A nanobody against a polymerase beta nucleotidyltransferase domain

The starting design is a 118-residue nanobody that sits with its CDR3 loop along a target strand and its framework against a neighbouring helix. The target is a polymerase beta nucleotidyltransferase domain-containing protein from the Bacteroidota/Chlorobiota group. Every structure and outcome here is a model's prediction, with no experiment behind it.

Target sequence: MEQIIQKAAQFFRDKPVKRAYLFGSAARGERTAESDVDILVDLDYENGADFFAFIDMQEALTELLQTKVDLVSSNGLSSFIKPQIDQEKQLIYEKI

Starting design: QVQLVESGGGMVQPGGSLRLSCAASGFTVSDYQMSWVRRAPGKGPEWVSTILAEGGSTNYADSVKGRFTISRDNAKNTLYLQMNSLKPEDTALYYCAAVGFSARDYHWGQGTQVTVSS

Computed backbone of the complex, before any changes:
Amino acid sequence: MEQIIQKAAQFFRDKPVKRAYLFGSAARGERTAESDVDILVDLDYENGADFFAFIDMQEALTELLQTKVDLVSSNGLSSFIKPQIDQEKQLIYEKI
Amino acid sequence: QVQLVESGGGMVQPGGSLRLSCAASGFTVSDYQMSWVRRAPGKGPEWVSTILAEGGSTNYADSVKGRFTISRDNAKNTLYLQMNSLKPEDTALYYCAAVGFSARDYHWGQGTQVTVSS
């Protein structure tokens, strides 16, 4: 898990992402080999984030981490789901 | 079943205007990040504009900012692109694209052709 977090954090350094968080089973310590790695991103829409960047990052992370990655944008969170994710999410990357 | 159907393309002279429509079914447009993407002859896809799910904030590529306006009509479940001051460089196949909560949940339409020539 720590190695996955380090690789993901390094990956985001040159991406249009303001912050990235781990959530879901990986954040709760309940991950299995069959579980997705769930990553929430605050996309930097003013600095290059777009439809393609978002989809391409999901595919590149899956290849880099050699596991299923579910990349989720904070803009896509409904008010129904957001409290659950906010309770468990762990910051893994923040742009400076 | 998700479906996106673009319409409103056509031929116009430089300086002209067109409004593209994208009728969505199988999901609610206000729940998705909706985008317009274009593909010019012999080139790869180029992002044009996005309207965000909640709040409806909009962003534009620099090449279209000030000339194009993205909007949606939630009652009709339809996305629009108003294109003003069209240039020959805007000639492309214009696609409606949707991406949901997850980056895996994305959809494309078939595209509608816009041709700007004198």

Numbering is sequential along each chain, with no antibody scheme applied. The binder's Val37, Pro45, Trp47, Ala97, Val99, Tyr106 and Trp108 gather around the target's Phe51 and Phe52. Binder residues 101 to 104 follow the target strand between Val69 and Ser73, while CDR2 lies near the target's Asn75. Each step makes one or two replacements in the incumbent, the best design so far.

The first step puts phenylalanine in place of Tyr106, and this variant should bind less tightly than the incumbent. The tyrosine rests against the target's Phe51 and Ile55. Only a hydroxyl is removed, which suggests that it matters, but the variant cannot be placed reliably enough to show why.

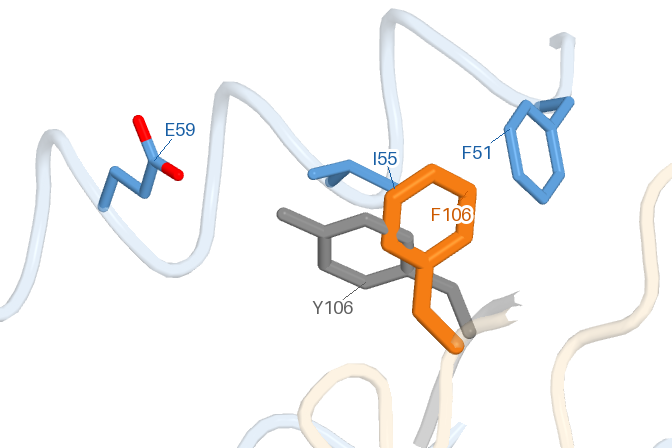
Phenylalanine in place of Tyr106 near the target's Phe51, Ile55 and Glu59, with the old side chain gray, the new one orange and target residues blue. The close-ups each come from a single predicted structure, whose polar contacts are dashed; the description keeps to bonds found in a majority of the models.

Lysine in place of Ser35, in CDR1, is expected to make binding much weaker. The serine only grazes the target's Phe51, and the variant has no dependable pose. Burying a charge beside that aromatic ring is probably costly.

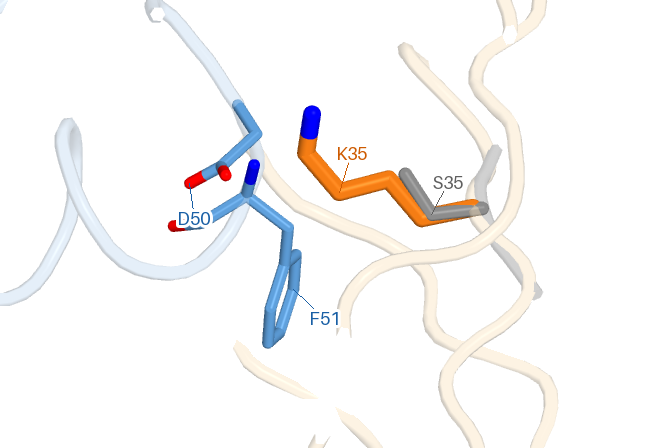
Lysine in place of Ser35, laid onto the earlier pose, by the target's Asp50 and Phe51.

With threonine in place of Arg104, in CDR3, the nanobody is predicted to bind about as before. Contact with the target's Gln58 survives, while a salt bridge to Asp36 and a hydrogen bond to the Val69 backbone disappear. Those polar links seem to add little, perhaps because water competes for them. A tie leaves the incumbent unchanged.

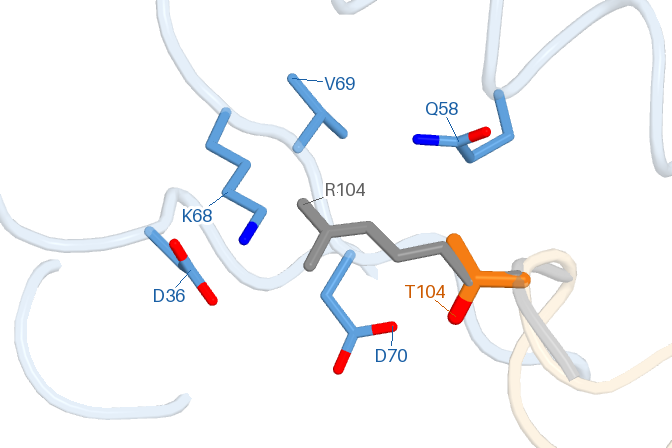
Threonine in place of Arg104, with the target's Asp36, Gln58 and Val69.

For the binder carrying methionine in place of Ser35, the modelled association is on par with the incumbent. Methionine settles against the target's Phe51, suggesting that lysine's trouble is charge more than length. Elsewhere, binder Ser102 gains packing against target Asp70, and binder Ala53 loses its hydrogen bond to target Asn75. Serine stays.

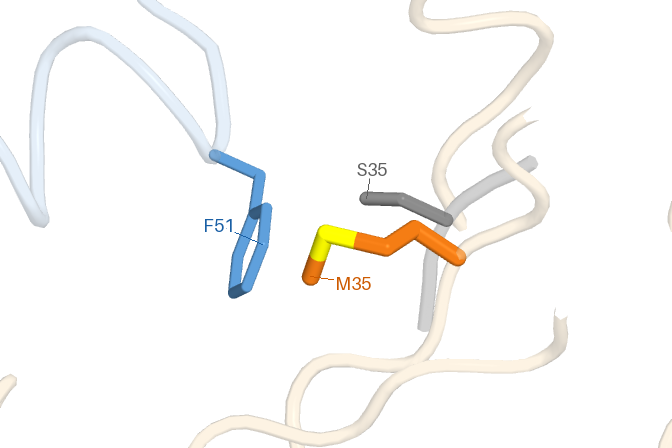
Methionine in place of Ser35, beside the target's Phe51.

A variant with threonine in place of Ala103 should bind less tightly. This CDR3 alanine nestles against the target's Phe54 and Gln58 while pairing its backbone with Leu71. A branched side chain may crowd that spot, though the variant gives no trustworthy structure to check.

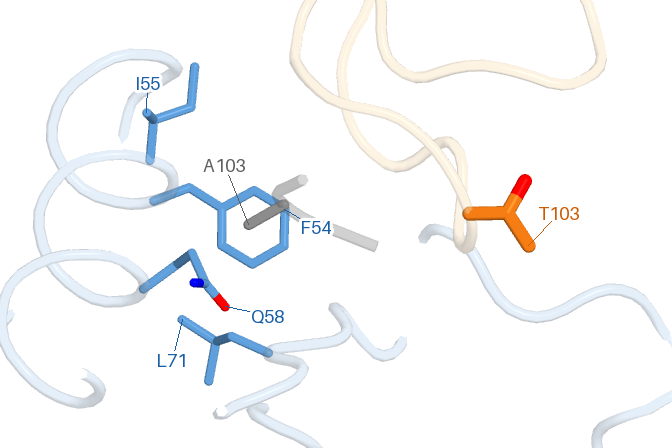
Threonine in place of Ala103, laid onto the earlier pose, among the target's Phe54, Gln58 and Leu71.

There is reason to expect that valine in place of Gln33 makes binding neither stronger nor weaker. The CDR1 glutamine hydrogen-bonds to the target's Tyr45, whereas valine merely brushes Tyr45 and Asn75. The bond looks dispensable, but glutamine is retained.

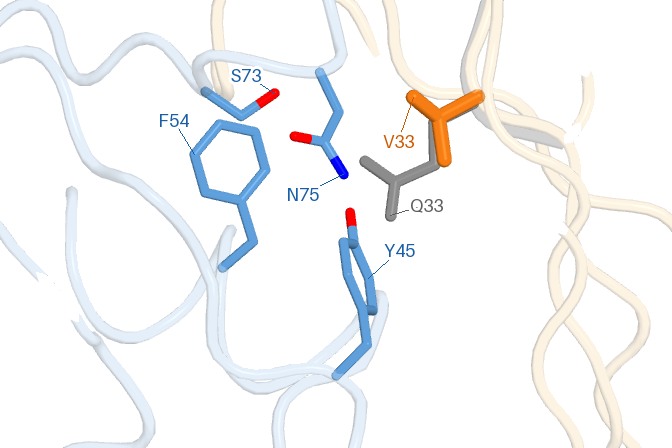
Valine in place of Gln33, near the target's Tyr45 and Asn75.

Once tyrosine stands in place of Arg104, the nanobody is predicted to bind more loosely, and it finds no convincing pose. Threonine gives up the links to the target's Asp36 and Val69 without penalty, so the likelier problem is fitting a rigid ring here.

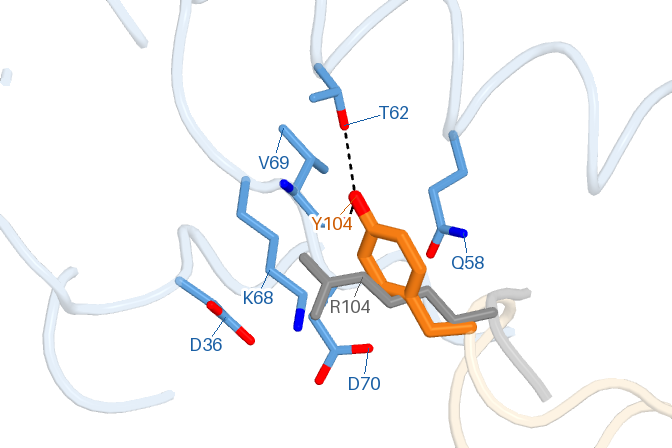
Tyrosine in place of Arg104, with the target's Asp36, Gln58 and Val69.

With tyrosine in place of Glu54 and serine in place of Gly55, both in CDR2, the computed association is strongly favored over the incumbent. Glutamate only skims the target, while tyrosine lies across its Gly76, Leu77 and Ser78. Position 55 makes no lasting contact either way. A ring suits the exposed backbone around a glycine, but neither replacement is tested alone, and other contacts shift too, including the loss of hydrogen bonds to the target's Tyr45 and Asn75. Both replacements carry forward.

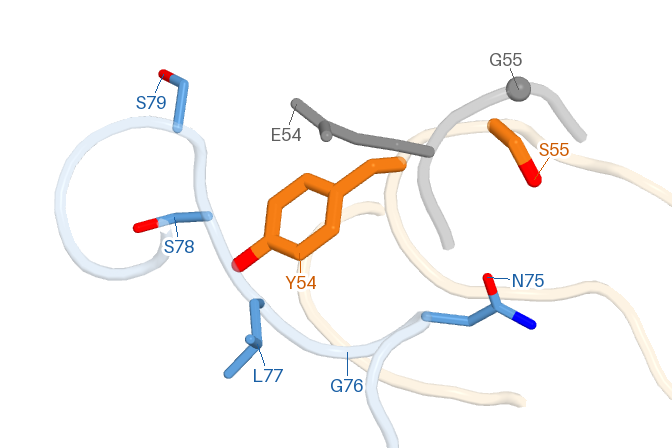
Tyrosine and serine in place of Glu54 and Gly55, by the target's Gly76, Leu77 and Ser78.

The variant with glutamine in place of Ala53 should bind more tightly than this new incumbent. Alanine hardly reaches the target's Asn75 and Gly76, whereas glutamine presses against Gly76, plausibly extending the CDR2 footprint. Binder Tyr106 also recovers a contact with target Phe51 lost in the previous step. Glutamine is kept.

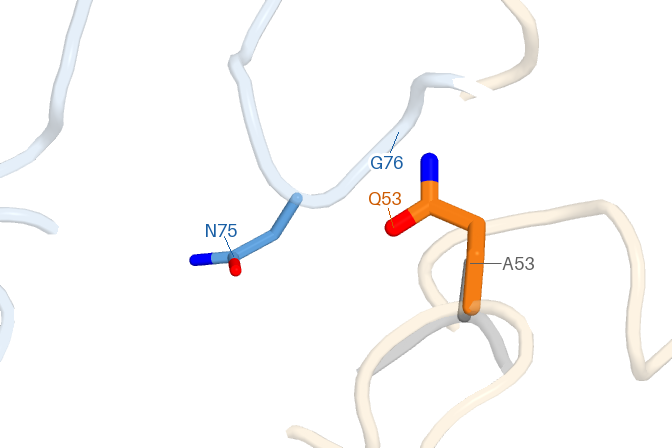
Glutamine in place of Ala53, beside the target's Asn75 and Gly76.

Glutamine in place of Ala103 is expected to weaken binding greatly. As with threonine, no reliable pose emerges. Together they suggest that the space by the target's Phe54 and Gln58 takes little more than a methyl group.

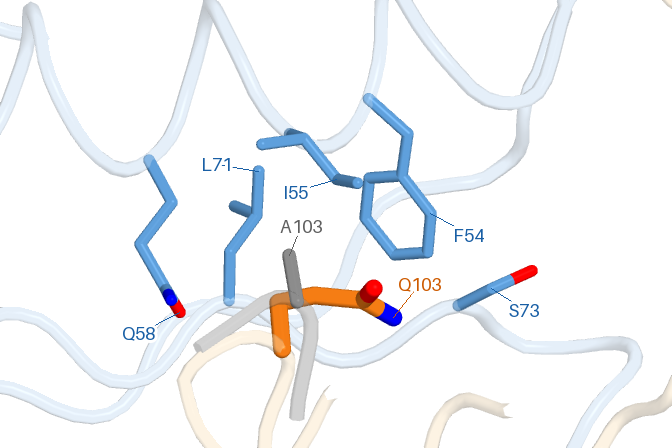
Glutamine in place of Ala103, among the target's Phe54, Gln58 and Leu71.

With tyrosine in place of Ser35 and asparagine in place of Phe101, the nanobody is predicted to bind far more loosely. The tyrosine meets the target's Asp50 and Phe51, while position 101 trades the target's hydrophobic Val72, Leu77 and Ile81 for Gly76. New hydrogen bonds from binder Gln33 and Gln53 apparently cannot compensate. Crowding at 35 or a poorly satisfied amide at 101 could be responsible.

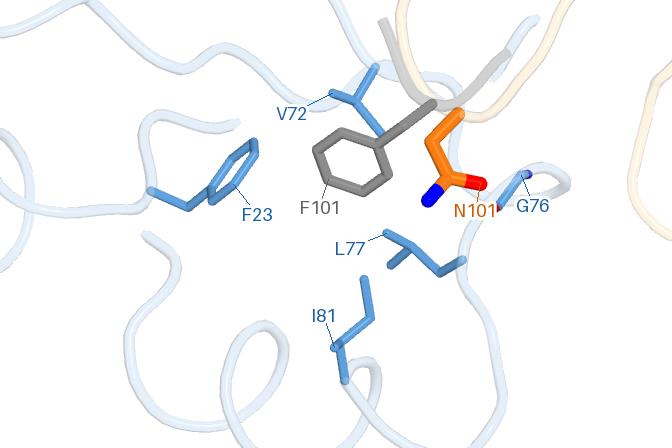
Asparagine in place of Phe101, with the target's Val72, Gly76, Leu77 and Ile81.

For the binder carrying alanine in place of Gln53 and leucine in place of Tyr106, the modelled association roughly matches the incumbent. Alanine loosens contact with the target's Gly76. Leucine still covers the target's Phe51 and Ile55 but lacks the hydrogen bond that tyrosine makes to Glu59 in the incumbent. Packing around Phe51 also rearranges, so opposing effects may cancel. Neither replacement is kept.

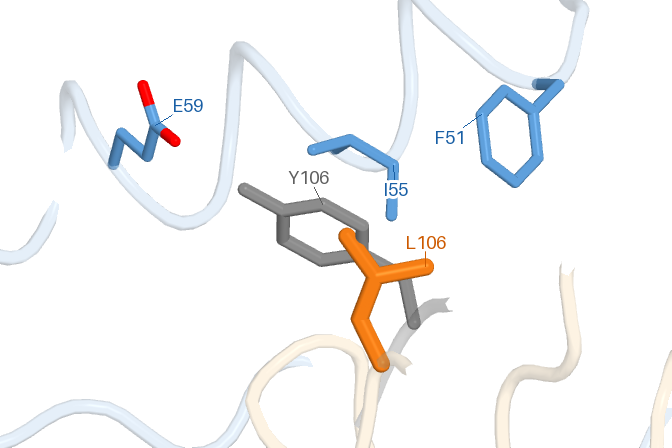
Leucine in place of Tyr106, near the target's Phe51, Ile55 and Glu59.

A variant with alanine in place of Phe101 should bind more tightly. It gives up the ring's contacts with the target's Val72, Leu77 and Ile81, but touches Gly76 and restores a backbone hydrogen bond to Ser73, present at the start and missing in the incumbent. The smaller side chain may let CDR3 sit better along the strand. This variant becomes the incumbent.

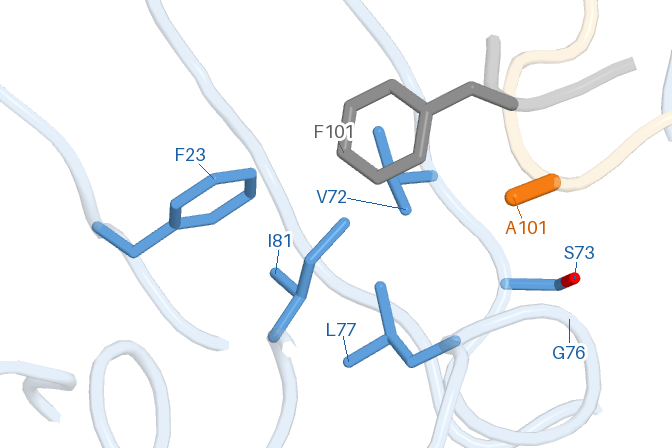
Alanine in place of Phe101, with the target's Val72, Ser73, Gly76 and Leu77.

There is reason to expect that valine in place of Asn59, in CDR2, leaves binding much the same. A glancing touch on the target's Tyr45 becomes firmer packing, and binder Gln53 gains a hydrogen bond to target Asn75. The extra contacts bring no evident benefit, so asparagine stays.

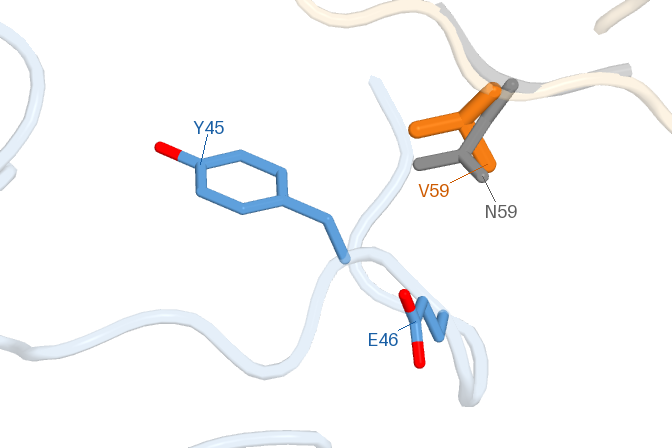
Valine in place of Asn59, beside the target's Tyr45 and Glu46.

With lysine in place of Tyr54 and valine in place of Ala101, the nanobody is predicted to bind more loosely. Both positions still touch the target's Gly76, and valine keeps the Ser73 bond while reaching Val72. The contacts do not explain the decline, and neither replacement can be singled out.

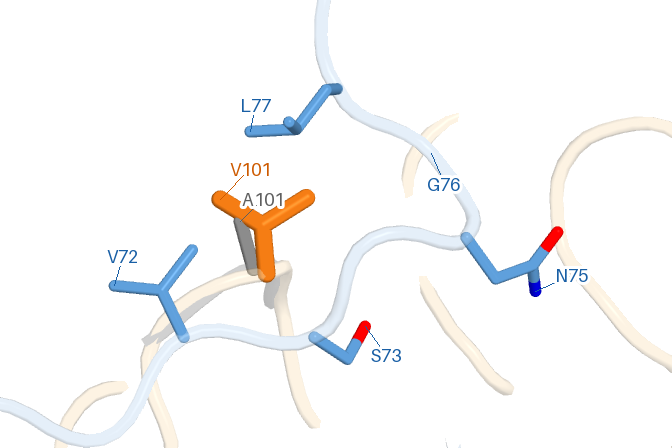
Valine in place of Ala101, with the target's Val72, Ser73 and Gly76.

For lysine in place of Arg104, the computed association is level with the incumbent. Lysine preserves the salt bridge to the target's Asp36 and the contact with Gln58, but drops those with Val69 and Asp70. Arginine stays, although its particular contacts again look optional.

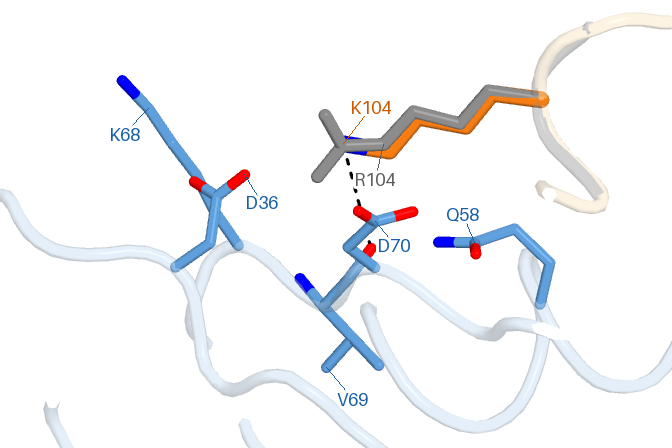
Lysine in place of Arg104, with the target's Asp36, Gln58, Val69 and Asp70.

The variant with arginine in place of Val99 should bind far less tightly. This CDR3 valine sits against the target's Phe51 and Phe54, and with arginine no credible complex is modelled. A long, charged side chain probably cannot be accommodated in that oily patch.

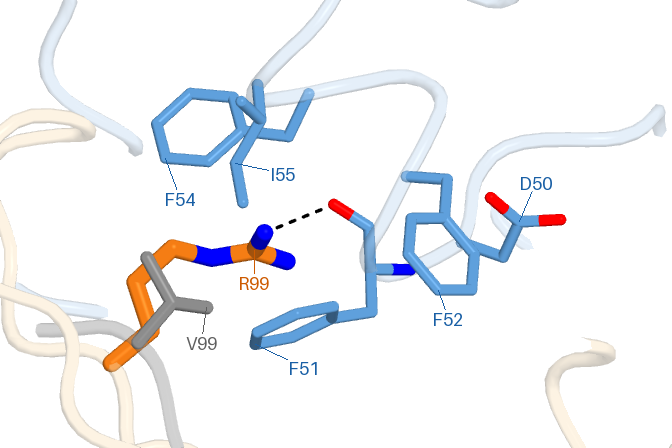
Arginine in place of Val99, near the target's Phe51, Phe52 and Phe54.

The best design overall carries Gln53, Tyr54, Ser55 and Ala101. Its interface is modelled with confidence, and it is predicted to bind far better than the start.

Final design: QVQLVESGGGMVQPGGSLRLSCAASGFTVSDYQMSWVRRAPGKGPEWVSTILQYSGSTNYADSVKGRFTISRDNAKNTLYLQMNSLKPEDTALYYCAAVGASARDYHWGQGTQVTVSS

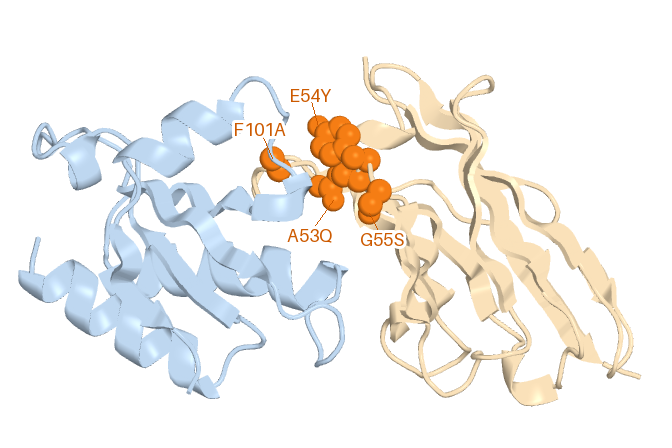
The final complex, with the target pale blue, the binder pale orange and side chains that differ from the start as orange spheres.

The predictions favor a binder that covers the target's Phe51, Phe52 and Phe54 with hydrophobic side chains, here Val37, Pro45, Trp47, Ala97, Val99, Tyr106 and Trp108. They also favor alanines at binder positions 101 and 103, where CDR3 pairs its backbone with the target strand. In CDR2 they prefer Gln53 and Tyr54 over the target's Gly76, with the tyrosine's benefit seen only alongside Ser55.

Binder positions 33 and 59 tolerate valine, 35 takes serine or methionine, and 104 accepts arginine, lysine or threonine. The predictions argue against positive charge at 35 or 99, anything larger than alanine at 103, tyrosine at 104 and phenylalanine at 106.